Reading a nanobody interface with a DUF1488 protein

The starting design was a nanobody (VHH) modelled against a DUF1488 domain-containing protein from Planctomyces sp. SH-PL14. The structures and outcomes described here came from computation, and none was measured in the laboratory.

Target sequence: MAKHVEFTGKREYLFERNAVRFGAIVDGVPTWCIISEEAITAGGLPCSNALDLLRVFDQRFREVEAASRRRIDKADPNSEIVITRADLENG

Starting nanobody sequence: DVQLVESGGGLVQAGGSLGLSCAASGTILKILAVGWYRQAPGKQREMVATSTDSGRTYYADSAKGRFTISRDNAKNTVYLQMNSLKPEDTAVYYCNYFVEDGYGGLGEYWGQGTQVTVSS

This is the structural model for those sequences.
């Protein structure tokens, strides 16, 4: 069965992972989602700093959201969700 | 910084009722999700009831029809009314706040837990 997913609309840069972290509420339970700079910029989008990365994330959020929903539907409960380059390409 | 205070736990006989509350203090810009989880000895923590910013509520199957979550946003307080309690509801109950903090970031906070014991 498909899970009910609500995205919070907020995201933040994680220095330690060079990634964007964002929140989802999966069947009422908070879930952390992560996408690396490498994954989000694989389409050749220019990115030179953290602010650029957040901008690229925002530009691609529809794709990221779709990939996140697919990954969340397959994931074990309470798992951190990591969105890969392959997840984006399968959309 | 956010701190949570749970109250309302205790001992109650099967078939009885109990109300839990959880007040949040500190800087919270927006509550994205808030709710109650429980953990019985030797078991994993499980969701009991949650309420999201969209106004949607979620209940575990074991809680549906017996438990009601409610919120007082002015007091940053969430409640759980538990009716028709059963011995299998015995657990430590934790509140959880998932928030947009005062700096525009995201935060998740857990209460210290309150024991609920339902005797047969």
């Amino acid at each position: 069965m498909a899970k009910h997913v609500e995205f919070t609309g907020k995201r933040e840069y994680l220095f330690e992972r060079n990634a964007v972290r964002f929140g989802a509420i999966v069947d009422g339970v908070p879930t952390w989602c992560i996408i690396s700079e490498e994954a989000i910029t694989a389409g050749g989008l220019p990115c030179s700093n953290a602010l650029d990365l957040l901008r690229v994330f925002d530009q691609r959020f529809r794709e990221v959201e779709a990939a996140s929903r697919r990954r969340i539907d397959k994931a074990d409960p309470n798992s951190e969700i990591v969105i890969t380059r392959a997840d984006l390409e399968n959309g | 910084d956010v701190q949570l205070v749970e109250s309302g736990g205790g001992l109650v006989q099967a078939g009885g009722s109990l109300g839990l509350s959880c007040a949040a203090s500190g800087t919270i810009l927006k509550i994205l999700a808030v709710g109650w989880y429980r953990q019985a000895p030797g078991k994993q923590r499980e969701m009991v009831a949650t309420s999201t910013d969209s106004g949607r509520t979620y209940y575990a199957d074991s809680a549906k029809g017996r438990f009601t979550i409610s919120r007082d946003n002015a007091k940053n307080t969430v409640y759980l009314q538990m009716n028709s309690l059963k011995p299998e509801d015995t657990a430590v109950y934790y509140c959880n706040y998932f928030v947009e903090d005062g700096y525009g970031g995201l935060g998740e906070y857990w209460g210290q837990g309150t024991q609920v014991t339902v005797s047969s």

Residues are numbered sequentially along each chain, not by an antibody scheme. The nanobody lay across several target strands and their adjoining loops. In CDR1, Leu32 rested on target Thr8 and Ala33 on target Ile25, while framework Met47 touched target Val29. In CDR2, Thr50 hydrogen-bonded to the backbone of target Gly28, and Thr52, Ser54 and Tyr58 to target Glu6. Tyr58 also hydrogen-bonded to target His4, which Arg56 flanked, and lay against target Asp27 and Gly28. In CDR3, Phe98 covered target Gly23, Ile25, Pro30 and Trp32, Glu100 formed a salt bridge with target Lys10, and Leu106 packed against target Lys10, Phe22 and Trp32.

Each step edited the working design, meaning the best nanobody so far, and was compared with it.

Step 1. Asp53→Ser in CDR2 left the ranking about the same. Neither side chain made a lasting contact with the target, which probably explains why the charge was dispensable. Elsewhere, binder Thr52 let go of target Glu6 and binder Glu108 gained a hydrogen bond to target Trp32. The working design stayed as it was.

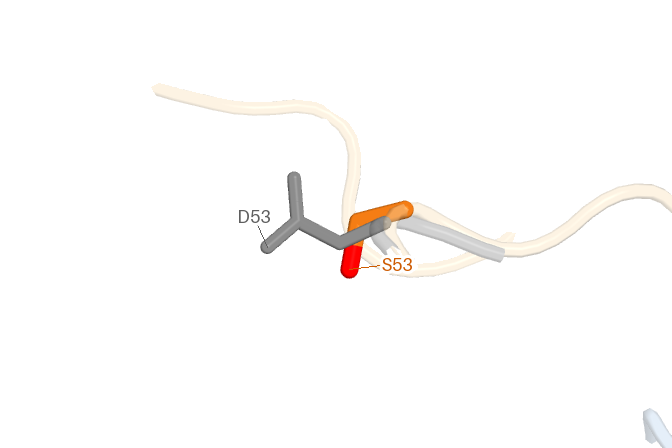
Asp53→Ser, with the old side chain gray and the new one orange; target residues, blue in the close-ups, are too distant to appear here. Throughout, dashed lines are the polar contacts of just the one model drawn; a bond that most other predictions lack is treated as absent in the text.

Step 2. With Leu32→Ile in CDR1 and Thr52→Ser in CDR2, the design ranked lower. Ile32 kept the contact with target Thr8 and added target Ile25. Ser52 still hydrogen-bonded to target Glu6 but, lacking threonine's methyl group, no longer packed against it, and binder Phe98 lost target Gly23. Looser packing may have contributed, though neither edit was tested alone. Both were dropped.

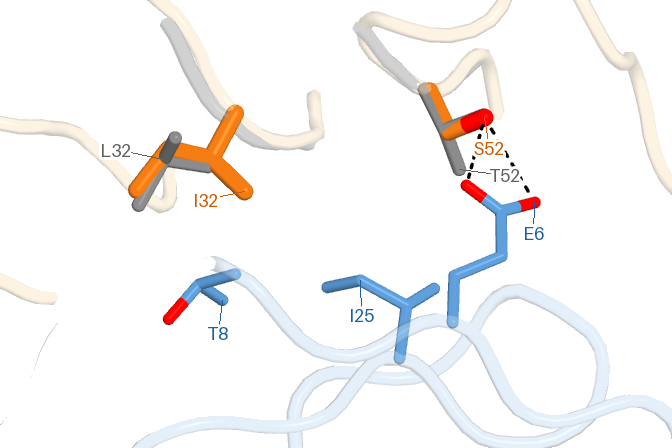
Leu32→Ile and Thr52→Ser, with target Glu6, Thr8 and Ile25.

Step 3. Ser54→Ala in CDR2, together with Gly107→Arg in CDR3, made no appreciable difference. Alanine has no hydroxyl, so the hydrogen bond from position 54 to target Glu6 disappeared, as did those from binder Thr52 and Tyr58. Arg107, like the glycine, only grazed target Trp32. The bonds to Glu6 therefore seemed to matter little at this stage, unless something offset their loss. Neither edit was kept.

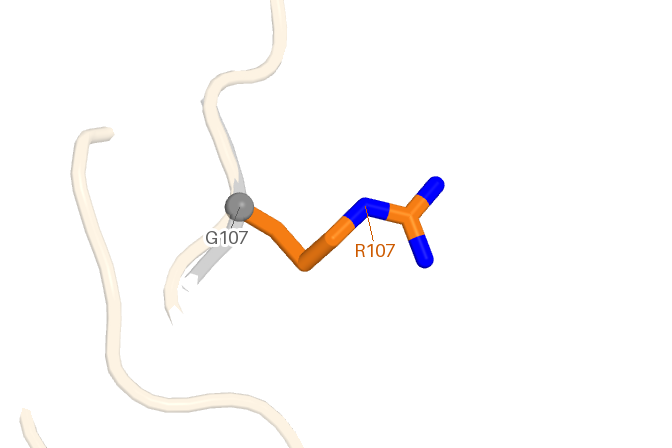
Gly107→Arg, with no target residue near enough to draw.

Step 4. Leu106→Pro in CDR3 was computed to be roughly neutral. The compact proline retained target Trp32 but gave up the leucine's contacts with target Lys10 and Phe22. Binder Thr52 and Tyr58 again lost their hydrogen bonds to target Glu6, while binder Phe98 reached target Thr8. Leucine stayed, although its longer reach did not appear essential.

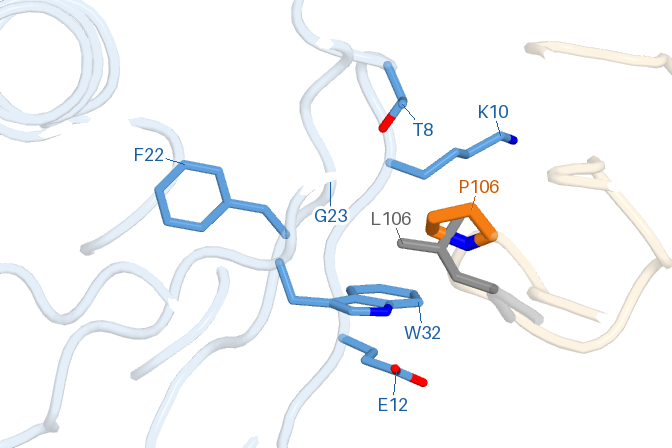
Leu106→Pro, with target Thr8, Lys10, Glu12, Phe22, Gly23 and Trp32.

Step 5. Leu32→Asp in CDR1 and Gly105→Arg in CDR3 were together computed to be favorable. Asp32 rested on target Thr8 as the leucine had. Gly105 had only brushed target Glu12, and Arg105 found no stable partner. Longer-range attraction between charges is conceivable, but the contacts did not explain the gain, and neither edit can take the credit alone. Both entered the working design.

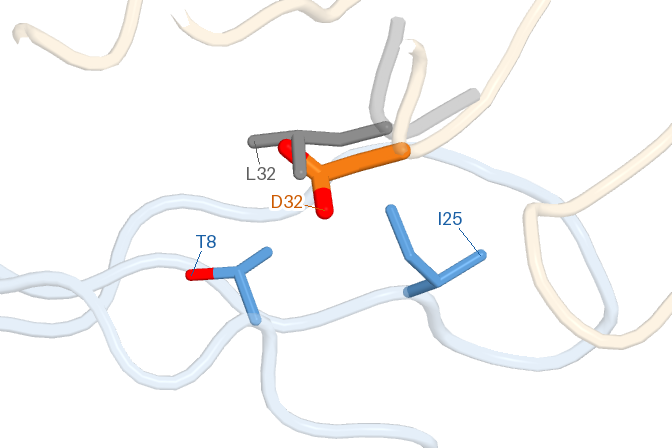
Leu32→Asp, with target Thr8 and Ile25.

Step 6. Tyr58→His in CDR2 ranked lower. Histidine still lay against target Asp27 and Gly28, but the hydrogen bond to target His4 was gone. The shorter side chain probably could not span the distance covered by tyrosine's ring and hydroxyl. Binder Leu106 picked up target Glu12 and Phe22, evidently without compensating, and tyrosine was retained.

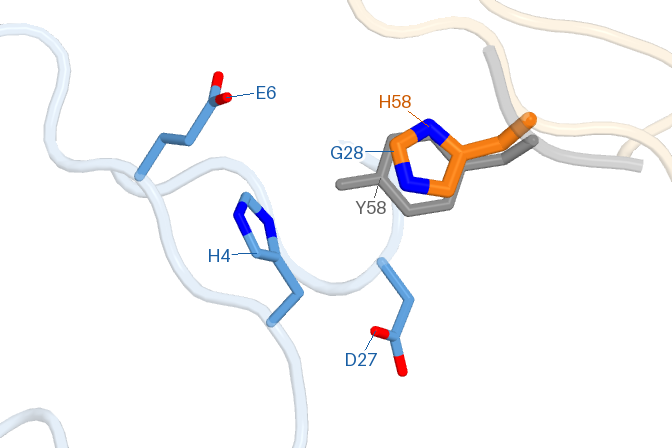
Tyr58→His, with target His4, Glu6, Asp27 and Gly28.

Step 7. Thr50→Val in CDR2 was computed to be strongly unfavorable. Valine has nearly the shape of threonine, with a methyl in place of the hydroxyl. It still packed against target Gly28 but could not hydrogen-bond to that residue's backbone, and binder Met47 lost target Val29. Because the size hardly changed, the missing bond is the likeliest cause: covering a polar backbone group without giving it a partner is generally costly. Threonine stayed.

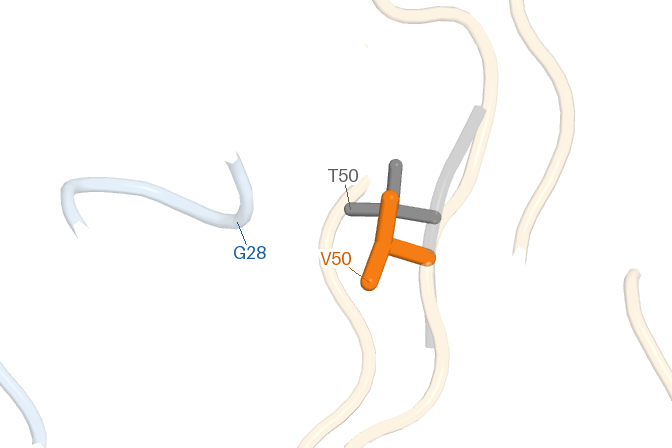
Thr50→Val, with target Gly28.

Step 8. After Lys30→Glu in CDR1, the design ranked higher. The lysine had hydrogen-bonded to the backbone of target Thr8, whereas the glutamate packed against target Lys10 and formed a salt bridge with it. Binder Asp32 now paired with that lysine too, binder Thr52 gained target Ile25, and binder Phe98 gained target Thr8. Replacing a like charge with an opposite one near Lys10 plausibly accounted for the improvement. Glu30 was carried forward.

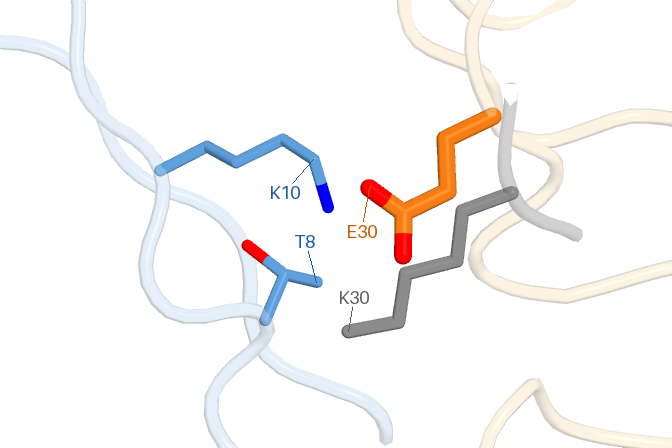
Lys30→Glu, with target Thr8 and Lys10.

Step 9. Phe98→Trp in CDR3 ranked far lower. Phenylalanine had touched target Thr8, Gly23, Ile25, Pro30 and Trp32. Tryptophan held on to Pro30 and Trp32 and added target Thr31, but lost the rest, and binder Ala33 came away from target Ile25. The double ring was apparently too large to settle on this mostly nonpolar patch in the same way. The edit was discarded.

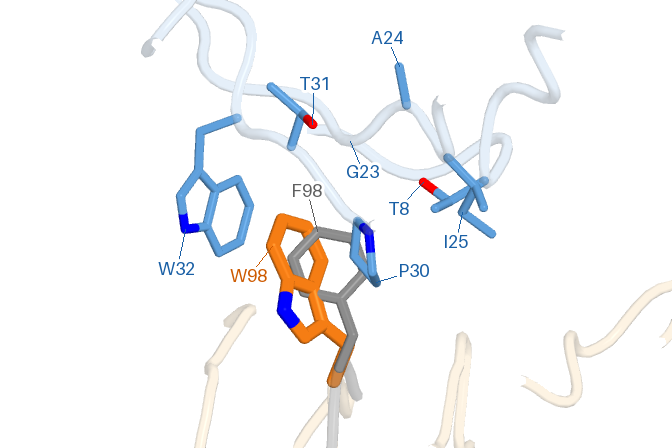
Phe98→Trp, with target Thr8, Gly23, Ala24, Ile25, Pro30, Thr31 and Trp32.

Step 10. Thr57→Ile in CDR2 and Gly104→Ala in CDR3 left the ranking essentially unchanged. Neither position engaged the target consistently before or after, so the added nonpolar surface presumably had nothing to pack against. The working design took up neither edit.

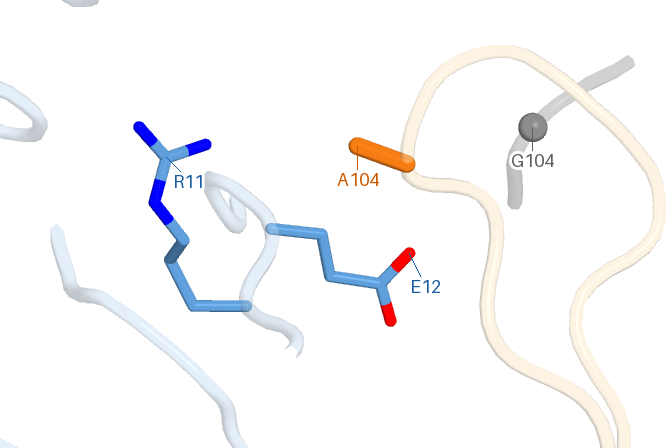
Gly104→Ala, with target Arg11 and Glu12.

Step 11. Asp32→Leu, which restored the original CDR1 residue, ranked about level with the working design. Leucine packed against target Thr8 and Lys10 but could not replace the aspartate's salt bridge. Binder Glu100 formed one with Lys10 instead, and binder Glu30 kept its own despite losing its packing there. With other acids available, a charge at position 32 seemed optional. Asp32 remained.

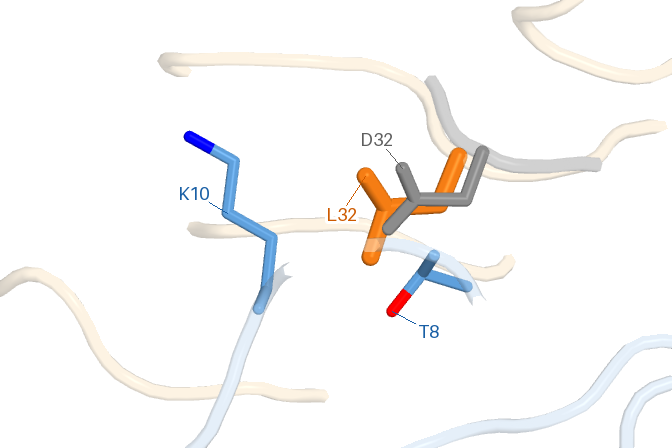
Asp32→Leu, with target Thr8 and Lys10.

Step 12. The CDR1 pair Asp32→His and Ala33→Met was computed to be highly unfavorable. His32 still touched target Thr8, but both it and binder Glu30 now lacked a salt bridge to target Lys10, although binder Glu100 gained one. Met33 extended beyond target Ile25 to target Pro30, both partners of binder Phe98, which lost target Gly23. Crowding and disrupted charge pairing were both plausible causes, and the joint change could not separate them. Both edits were dropped.

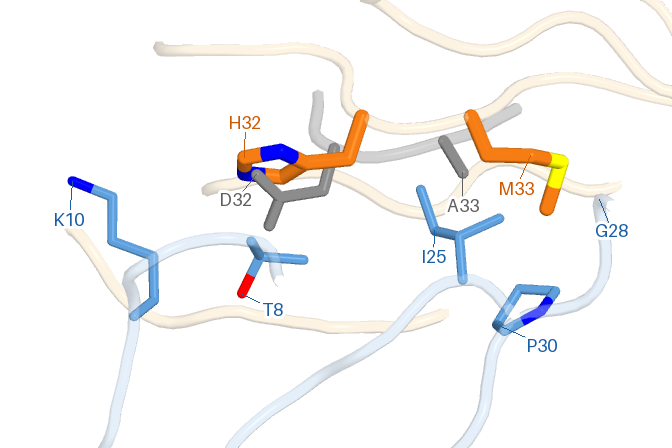
Asp32→His and Ala33→Met, with target Thr8, Lys10, Ile25, Gly28 and Pro30.

Step 13. Asp101→Leu and Tyr103→Thr, both in CDR3, ranked higher as a pair. Neither position had a persistent target contact in either form, but nearby binder Arg105 gained a salt bridge with target Glu12. The effect may have been indirect, through a change in the loop's shape or local charge that let the arginine reach its partner. Which edit mattered was not resolved, and both joined the working design.

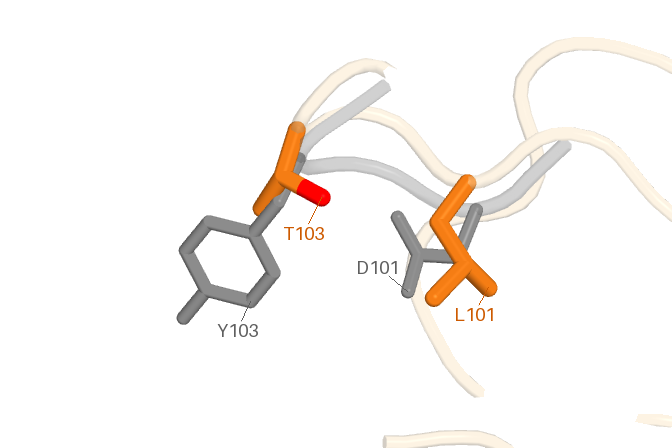
Asp101→Leu and Tyr103→Thr, with no target residue near enough to draw.

Step 14. Asp32→Tyr in CDR1 was computed to be unfavorable. Tyrosine kept target Thr8 but lost the packing and salt bridge with target Lys10. Binder Glu30 also parted from Lys10, while binder Glu100 paired with it. Since leucine had been tolerated, lost charge alone was an unlikely explanation. The ring may instead have disturbed Glu30's pairing, which also vanished in the histidine-containing variant. Aspartate was retained.

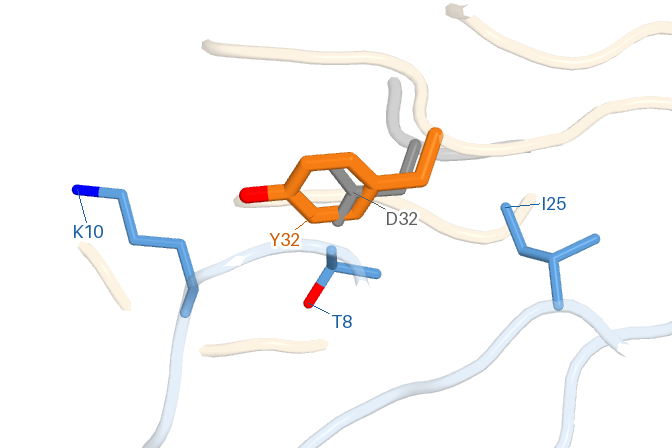
Asp32→Tyr, with target Thr8, Lys10 and Ile25.

Step 15. With Phe98→Tyr and Gly107→Val in CDR3, the design ranked much lower. Tyr98 kept all the phenylalanine's partners and added target Thr8, while Val107 scarcely touched target Trp32, much like the glycine. However, binder Ala33 lost target Ile25, as it had with tryptophan at position 98, and binder Arg105 lost its salt bridge to target Glu12. The extra hydroxyl may have fitted the patch poorly, or the branched valine may have constrained the loop. Neither edit was adopted.

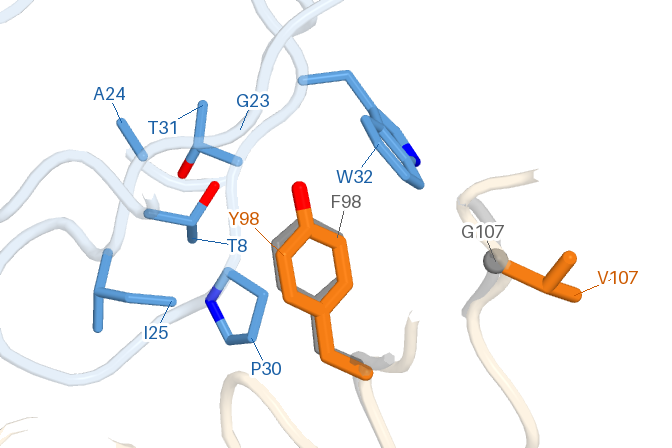
Phe98→Tyr and Gly107→Val, with target Thr8, Gly23, Ala24, Ile25, Pro30, Thr31 and Trp32.

Step 16. Tyr58→Arg in CDR2 ranked far lower. Arginine hydrogen-bonded to and packed against target His4, but gave up the bond to target Glu6 and the contacts with target Asp27 and Gly28. Binder Ala33 and Phe98 both lost target Ile25, suggesting a wider shift that a new salt bridge from binder Arg56 to target Glu6 did not redeem. Histidine had kept the loop packing and arginine the His4 bond, so tyrosine's advantage probably lay in providing both. It stayed in place.

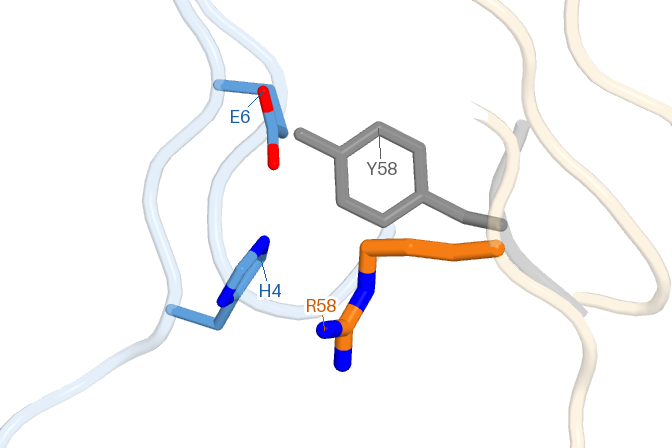
Tyr58→Arg, with the old binder laid onto the new pose and target His4 and Glu6 drawn.

The best design overall was the one reached in step 13, carrying Lys30→Glu, Leu32→Asp, Asp101→Leu, Tyr103→Thr and Gly105→Arg. It ranked far higher than the start, and its interface was predicted with confidence.

Final nanobody sequence: DVQLVESGGGLVQAGGSLGLSCAASGTILEIDAVGWYRQAPGKQREMVATSTDSGRTYYADSAKGRFTISRDNAKNTVYLQMNSLKPEDTAVYYCNYFVELGTGRLGEYWGQGTQVTVSS

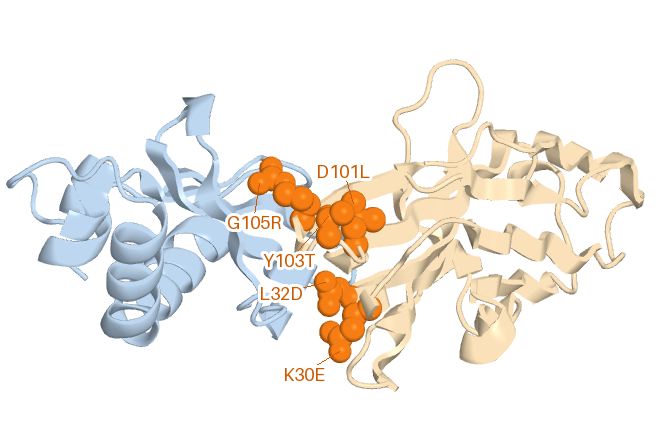
The whole final complex, with the target pale blue, the binder pale orange and the side chains that differ from the start as orange spheres.

For this target, the predictions favored a closely fitted core: phenylalanine at binder position 98 over target Gly23, Ile25, Pro30 and Trp32, a threonine hydroxyl at 50 for the backbone of target Gly28, and tyrosine at 58 spanning target His4 and the Asp27–Gly28 loop. Around that core they favored complementary charge, most clearly glutamate at binder position 30 facing target Lys10, and more tentatively arginine at 105 facing target Glu12. Binder position 32 accepted aspartate or leucine, while 53, 54, 57, 104 and 106 tolerated the replacements tried.

The predictions argued against a larger ring at binder position 98, removing the hydroxyl at 50, replacing Tyr58 with histidine or arginine, and placing an aromatic side chain at 32. They also gave reason to keep binder Ala33 small and seated on target Ile25, although that position was never edited alone.